Researcher: The target is uroporphyrin-III C-methyltransferase from Actinomycetes, with this sequence: MVSLRTPADKNAQVTFSTKRIYETPDPSDGYRVLVDRLWPRGVSKAAAQVDLWFKDIAPSPDLRVRWHHAPAEEWSTYADEYRAELATNPAVETAHELEREHGTVTLLYAAKDPEHNHAIVLRDFLST

The starting design is an 86-residue minibinder: QNNQQNEAIIDILIDELNDAIDSADDDAMIESIIEVLEDLAEALSKGATRKNRRKVRRVVRKILRKPMSRKKRRLLRRILRKKLGQ

Computed backbone of the complex, before any changes:
Amino acid sequence: MVSLRTPADKNAQVTFSTKRIYETPDPSDGYRVLVDRLWPRGVSKAAAQVDLWFKDIAPSPDLRVRWHHAPAEEWSTYADEYRAELATNPAVETAHELEREHGTVTLLYAAKDPEHNHAIVLRDFLST
Amino acid sequence: QNNQQNEAIIDILIDELNDAIDSADDDAMIESIIEVLEDLAEALSKGATRKNRRKVRRVVRKILRKPMSRKKRRLLRRILRKKLGQ
């Protein structure tokens, strides 16, 4: 009997998940992709177990600076700018190819806020 | 455009260089420095204040004082000269 992956499984990180890079790697993470432009402080490449350091999908330097300086209430405005960057970024197709090849892809980030960071925006973008 | 925005970009990139120097992995440190130097060179070409340039010189000196192999130091010095004129 052929087992099918169902649409119902996609409502919660079926193919793309987010995880802070400082959390312990787990085999359930699948293919581990760092989506920050810079390597995080205090973690070695050996300890991080990053399969791909995917700088090209991170926010542009200009956007990152403005977003870093933004008041919390303006976060969604900058998230929209990031979505606009992603809409024309060839790296998005690369991310989908990784998903097709590896099944589960975990988007790693260093930011402290687990709800308001670019990796969340990226996961949502890739999952639509 | 906006000189204030570009000045802020340069300051953030300098902070990113300082963070990269504190990396736990020499190869990751070098890759991060190279990435930031490319962005920093672009930002500097759009205009930099004298304060910006002093900060850049300070962080470059700090990078070159970091303990590393002779091969890695030679690579970084070549990149710094090429990208920043150092």
């Amino acid at each position: 009997m052929v087992s099918l992956r169902t649409p119902a499984d996609k409502n919660a990180q079926v193919t793309f998940s987010t995880k802070r890079i400082y959390e312990t790697p787990d085999p359930s993470d699948g293919y581990r992709v760092l989506v920050d432009r810079l390597w995080p402080r205090g973690v070695s490449k050996a300890a991080a177990q990053v399969d791909l350091w995917f700088k090209d999908i991170a926010p542009s330097p200009d956007l990152r600076v403005r977003w870093h300086h933004a008041p919390a209430e303006e976060w969604s405005t900058y998230a929209d700018e990031y979505r606009a960057e992603l809409a024309t970024n060839p790296a998005v197709e690369t991310a989908h190819e990784l998903e097709r090849e590896h099944g589960t892809v975990t988007l790693l980030y260093a930011a402290k806020d687990p709800e308001h960071n670019h990796a969340i925006v990226l996961r949502d973008f890739l999952s639509t | 455009q906006n000189n204030q925005q570009n000045e802020a970009i340069i300051d953030i990139l300098i902070d990113e260089l300082n963070d990269a120097i504190d990396s736990a992995d020499d190869d990751a440190m070098i890759e991060s420095i190279i990435e930031v130097l490319e962005d920093l060179a672009e930002a500097l070409s759009k205009g930099a204040t004298r304060k910006n340039r002093r900060k850049v010189r300070r962080v470059v000196r700090k990078i070159l004082r970091k303990p590393m192999s002779r091969k890695k130091r030679r690579l970084l010095r070549r990149i710094l000269r090429k990208k920043l004129g150092q």

How does it sit on the target?

Modeller: All structures and binding effects here are computed predictions, with no experimental measurement behind them. The binder uses its first two helices and the loop between them. On helix 1, I9 and I12 rest against target V65, E16 forms a salt bridge with target R64, and D19 and D22 meet target R41. In the loop, A24 touches target G42 and V43, and D25 touches target K45.

On helix 2, A28 lies against target W39 and K45, and S32 hydrogen-bonds to the backbone of that tryptophan. E31 pairs with target K45 and K55, and E35 with target R37. Further along, V36 meets target L38 and D39 meets target P61.

Researcher: What happens with D to Q at position 25 and A to P at position 48?

Modeller: Predicted binding is weaker, and the variant cannot be placed reliably on the target. Glutamine removes a negative charge beside target K45, while proline restricts the backbone of a loop position that has no steady target contact. Either could be responsible, so the starting design stays.

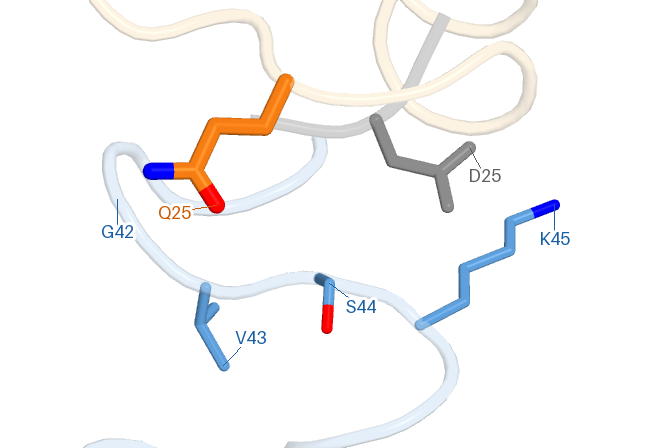
D to Q at position 25, overlaid on the earlier design's pose, with the old side chain gray, the new one orange, and target G42, V43, S44 and K45 blue. Throughout, dashed lines are the polar contacts of just the one model drawn; the text follows the consensus of the predictions, so the two can differ.

Researcher: And A to M at position 28 with E to W at position 31?

Modeller: The pair is predicted to be harmless, but brings no gain and is not kept. Methionine retains alanine's contacts with target W39 and K45. Tryptophan still lies against target W53 but gives up both lysine salt bridges, and some contacts on helix 1 and the loop disappear too. Added nonpolar surface may offset those losses.

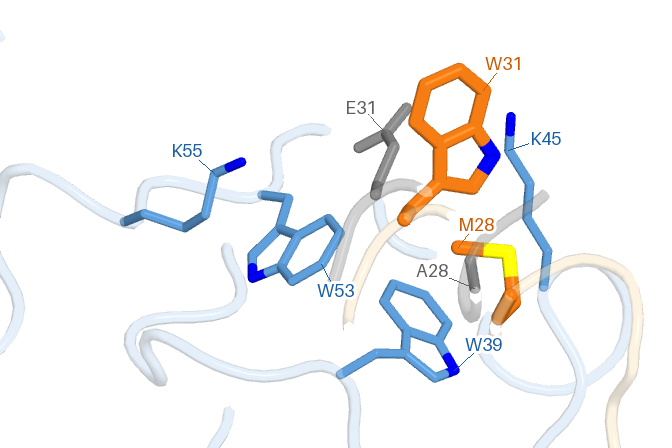
A to M at position 28 and E to W at position 31, with target W39, K45, W53 and K55.

Researcher: What about D to G at position 22 and V to R at position 36?

Modeller: This variant underperforms in silico and has no dependable binding pose. Glycine removes the acid that pairs with target R41 and may loosen helix 1. Arginine puts a long, charged side chain where valine meets the nonpolar target L38. Both are plausible costs.

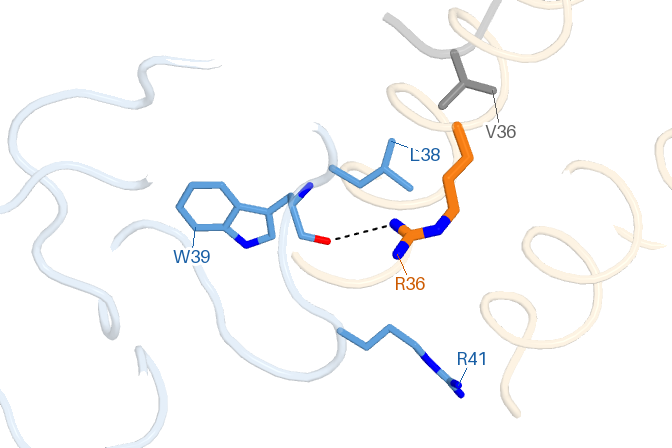
V to R at position 36, with target L38, W39 and R41.

Researcher: How about Q to E at position 5 and D to E at position 22?

Modeller: Predicted binding is essentially unchanged, so the starting design remains the best design so far. Position 5 only grazes target R66 with either residue. Glutamate at 22 keeps the charge but loses steady contact with target R41. That suggests this salt bridge is dispensable, unless the other mutation compensates.

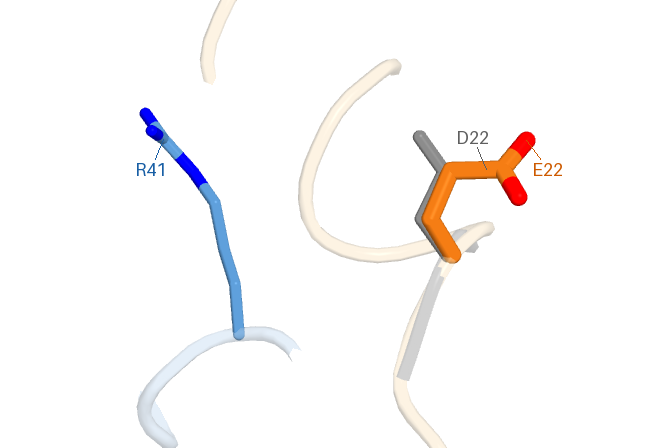
D to E at position 22, with target R41.

Researcher: What do A to K at position 28 and E to Y at position 31 do?

Modeller: Together they are predicted to be harmful, leaving the binder's placement uncertain. Lysine brings positive charge close to target K45, while tyrosine removes the acid that pairs with target K45 and K55. Repulsion is a reasonable inference, but there are no reliable new contacts to confirm it.

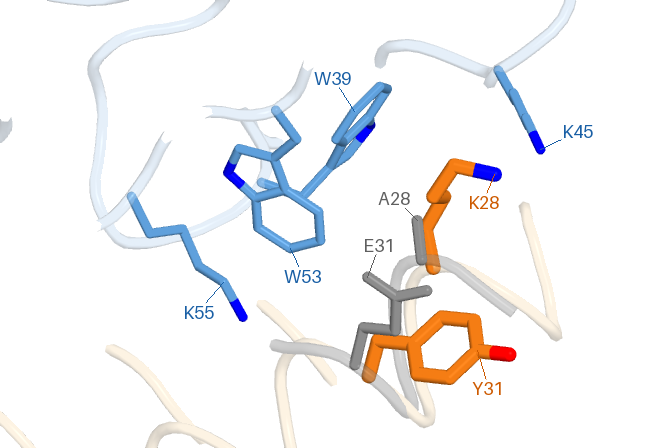
A to K at position 28 and E to Y at position 31, with target W39, K45, W53 and K55.

Researcher: And E to S at position 16 with E to L at position 31?

Modeller: The variant is predicted to bind more weakly, with no well-defined pose. Serine cannot replace the salt bridge to target R64, nor leucine those to target K45 and K55. Removing a charged anchor from each helix at once may be too much.

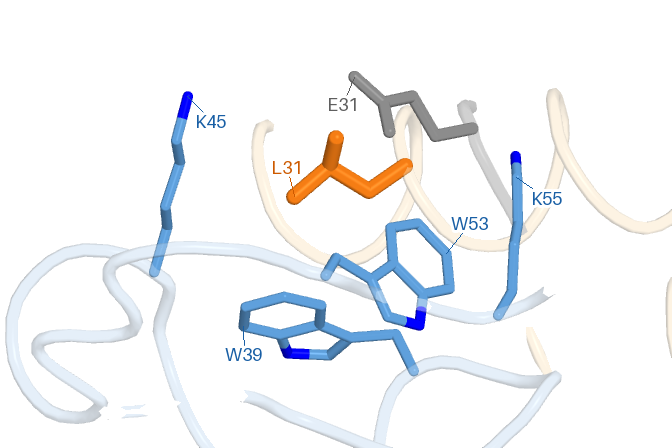
E to L at position 31, with target W39, K45, W53 and K55.

Researcher: What about S to I at position 23 and D to T at position 39?

Modeller: Predicted binding is much stronger, making this the best design so far. In the loop, serine only brushes target W39, whereas isoleucine settles against it, offering a nonpolar surface suited to the aromatic ring. On helix 2, threonine touches target P61 more lightly than aspartate does, and removes a negative charge near target D62. Better packing and less repulsion could both contribute.

Elsewhere, the salt bridge to target K45 passes from binder E31 to D25. Binder E35 gains contact with target L38, while A24 draws back from target G42 and V43.

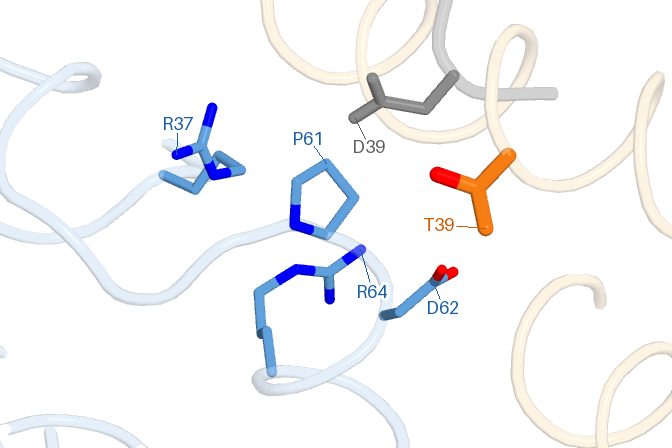
D to T at position 39, with target R37, P61, D62 and R64.

Researcher: With I23 and T39 in place, what about A to S at position 24 and D to N at position 25?

Modeller: Predicted binding is reduced. Position 24 only skims target S44 either way. Asparagine still lies against target K45 but, being neutral, loses the salt bridge, and binder S32 slips away from target L38. The lost charge may matter, though its effect is not isolated.

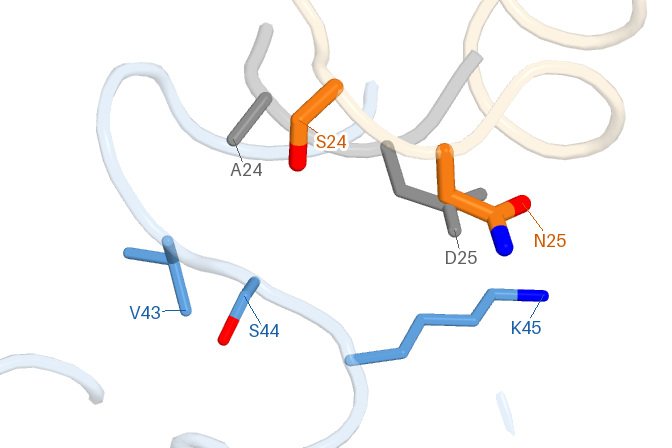
A to S at position 24 and D to N at position 25, with target V43, S44 and K45.

Researcher: And L to F at position 13 with A to T at position 24?

Modeller: This pair underperforms the best design so far in silico. Phenylalanine on helix 1 makes fuller contact with target V65 than leucine does, threonine stays at the fringe near target S44, and binder E35 gains a salt bridge to target K55. These contacts do not explain the decline.

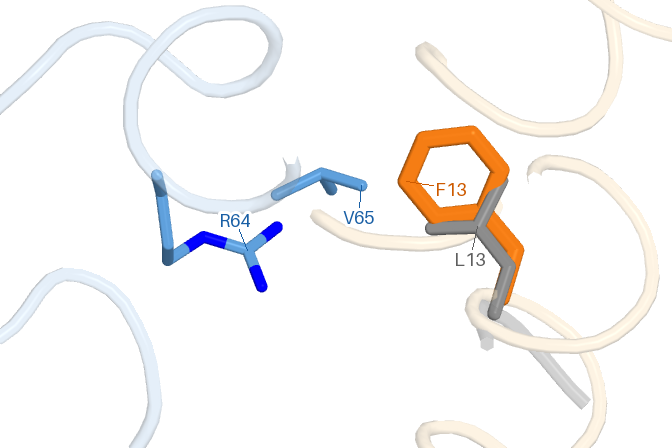
L to F at position 13, with target R64 and V65.

Researcher: What comes of A to L at position 28 and S to T at position 32?

Modeller: The variant is predicted to bind more tightly, and both mutations carry forward. Alanine at this stage contacts only target W39, while leucine also reaches target K45 and W53. Threonine preserves serine's contact with target L38 and its hydrogen bond to the target W39 backbone. Fuller packing against the tryptophans may outweigh binder D25 losing its salt bridge to target K45, though the gain belongs to the pair.

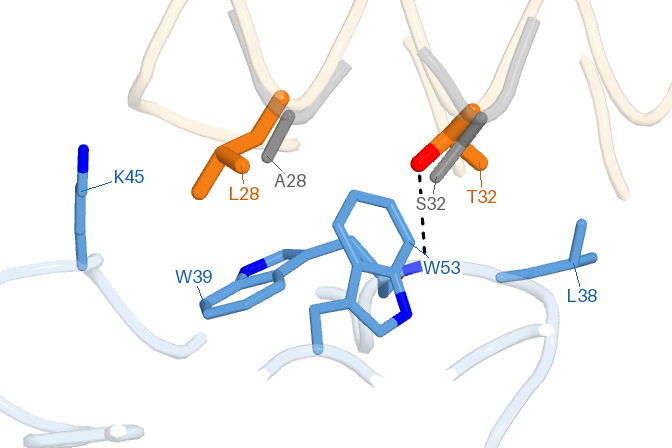
A to L at position 28 and S to T at position 32, with target L38, W39, K45 and W53.

Researcher: How about Q to E at position 5 and M to R at position 29?

Modeller: Predicted binding is improved, and this becomes the best design so far. Unlike the glutamine it replaces here, glutamate lightly touches target R66 and H69. Position 29 on helix 2 has no steady target contact before or after. Binder L13 now rests on target V65, while D22 loses its salt bridge to target R41. Attraction to target R66 might help, but such faint contacts explain little, and the same glutamate brings no net gain in its earlier pairing.

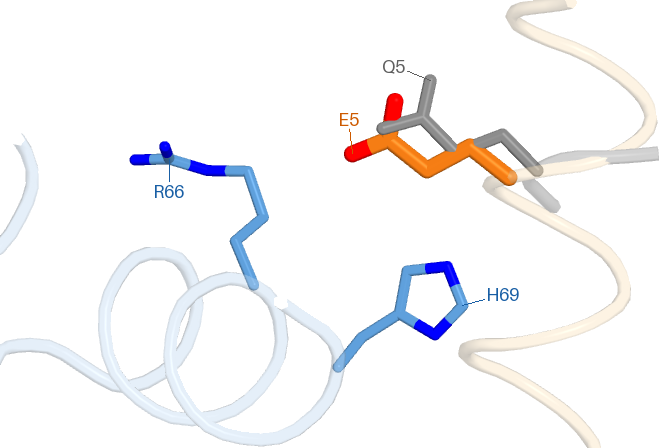
Q to E at position 5, with target R66 and H69.

Researcher: And T to A at position 32 with T to D at position 39?

Modeller: Predicted binding is far weaker, and no trustworthy pose emerges. Alanine lacks the hydroxyl that bonds to the target W39 backbone, and aspartate restores negative charge near target D62. The starting design docks with that aspartate, which casts suspicion on the missing hydroxyl, although both changes may hurt.

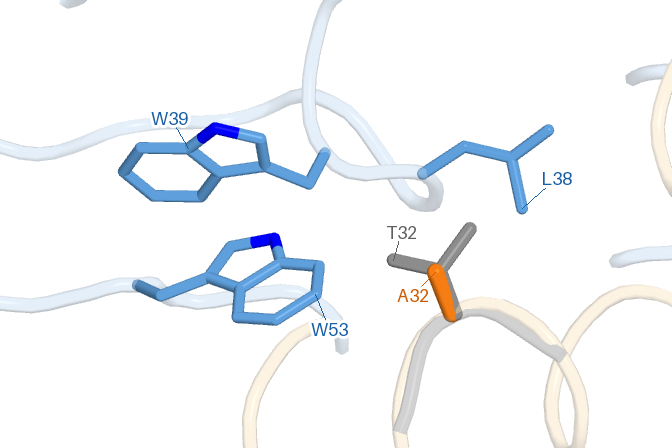
T to A at position 32, overlaid on the earlier design's pose, with target L38, W39 and W53.

Researcher: What about L to I at position 75 and K to N at position 83?

Modeller: These mutations are predicted to be harmless, with no real gain, and are not kept. Both sit on helix 4, where neither the old nor the new side chains steadily engage the target.

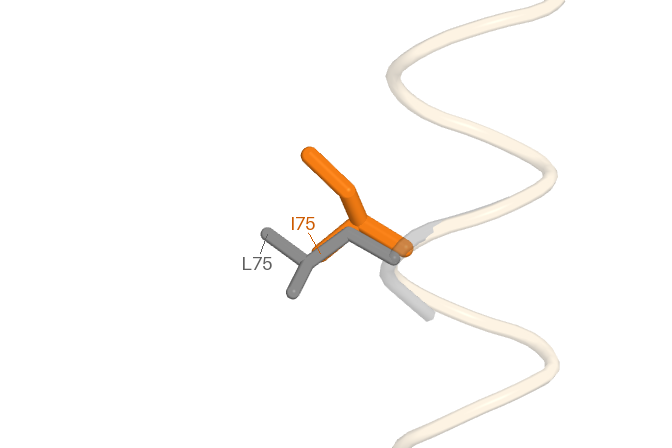
L to I at position 75, with no target residue near enough to be drawn.

Researcher: What happens with L to F at position 13 and E to I at position 31?

Modeller: The combination is predicted to be harmful. Phenylalanine contacts target V65, as leucine already does, but binder I9 loses that contact and I12 loses target H68. Isoleucine stays against target W53 and K55 without the salt bridge. The bulky ring may displace its neighbours and the lost charge may add a cost, although the earlier tryptophan variant shows that position 31 can sometimes do without an acid.

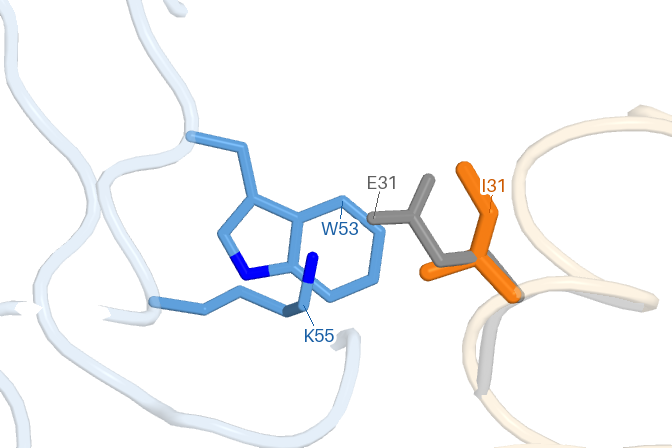
E to I at position 31, with target W53 and K55.

Researcher: And D to N at position 25 with V to A at position 36?

Modeller: The binder is predicted to bind more weakly. Position 25 now only brushes target K45 with either residue. The clearer change is at 36, where the shorter alanine scarcely reaches target L38. Lost nonpolar packing is a likely cause, though removing the loop's charge could contribute.

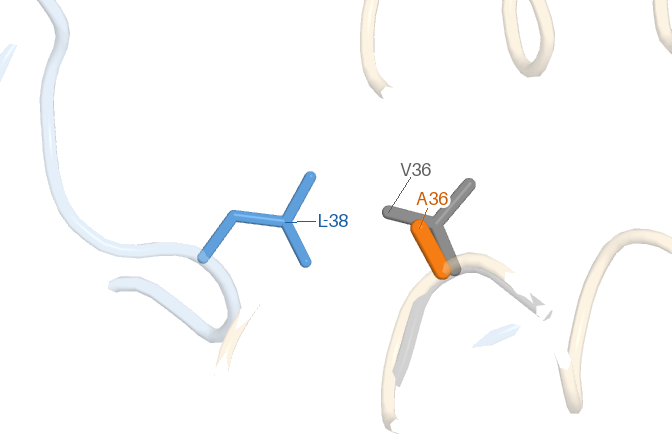
V to A at position 36, with target L38.

Researcher: What about I to T at position 12 and T to L at position 32?

Modeller: Predicted binding is greatly reduced. Threonine at 12 trades packing against target H68 and H69 for a hydrogen bond to the latter. Leucine at 32 still meets target L38 but cannot hydrogen-bond to the target W39 backbone. Binder I23, E31 and E35 also lose packing against target W39, K55 and L38, respectively. A new salt bridge from binder K46 to target D62 apparently does not make up for this.

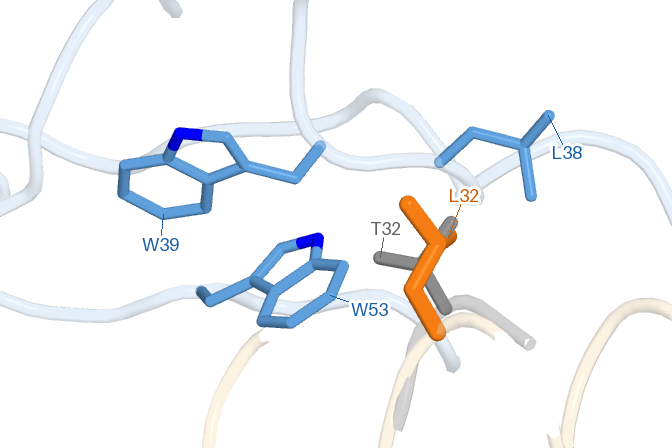
T to L at position 32, with target L38, W39 and W53.

Researcher: Which design is best overall?

Modeller: The one that combines the three retained pairs of mutations: QNNQENEAIIDILIDELNDAIDIADDDLRIETIIEVLETLAEALSKGATRKNRRKVRRVVRKILRKPMSRKKRRLLRRILRKKLGQ

It carries E5, I23, L28, R29, T32 and T39. Its interface is modelled with confidence, and it is predicted to bind much more tightly than the starting design.

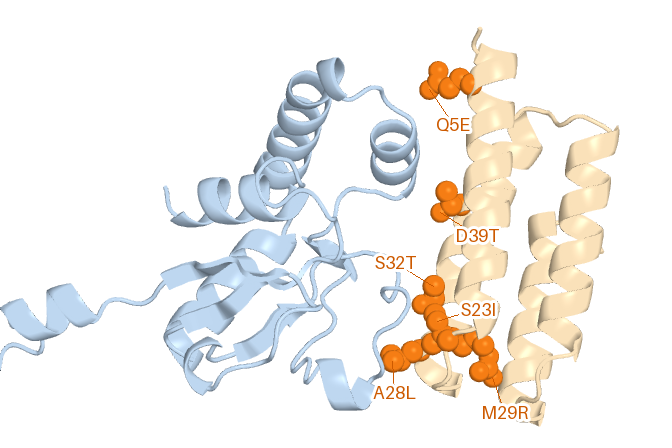
The final complex, with the target pale blue, the binder pale orange, and side chains that differ from the start as orange spheres.

Researcher: So what does this target want from a binder?

Modeller: The predictions favor nonpolar packing around target L38, W39 and W53, supplied by isoleucine at binder position 23, leucine at 28 and valine at 36. Within that patch, they favor a small hydroxyl-bearing residue at 32 that bonds to the target W39 backbone. Binder I9, I12 and L13 cover a second patch at target V65, H68 and H69. Around these, acids at binder positions 16, 19, 31 and 35 pair with target R64, R41, K55 and R37, while neutral threonine at 39 appears to suit the area near target D62.

The predictions argue against removing the hydroxyl at 32, shrinking or charging 36, and placing lysine at 28, phenylalanine at 13 or threonine at 12. Removing the acids at 16, 25 or 31 also looks risky. Because every variant changes two residues, each single-position preference remains an inference.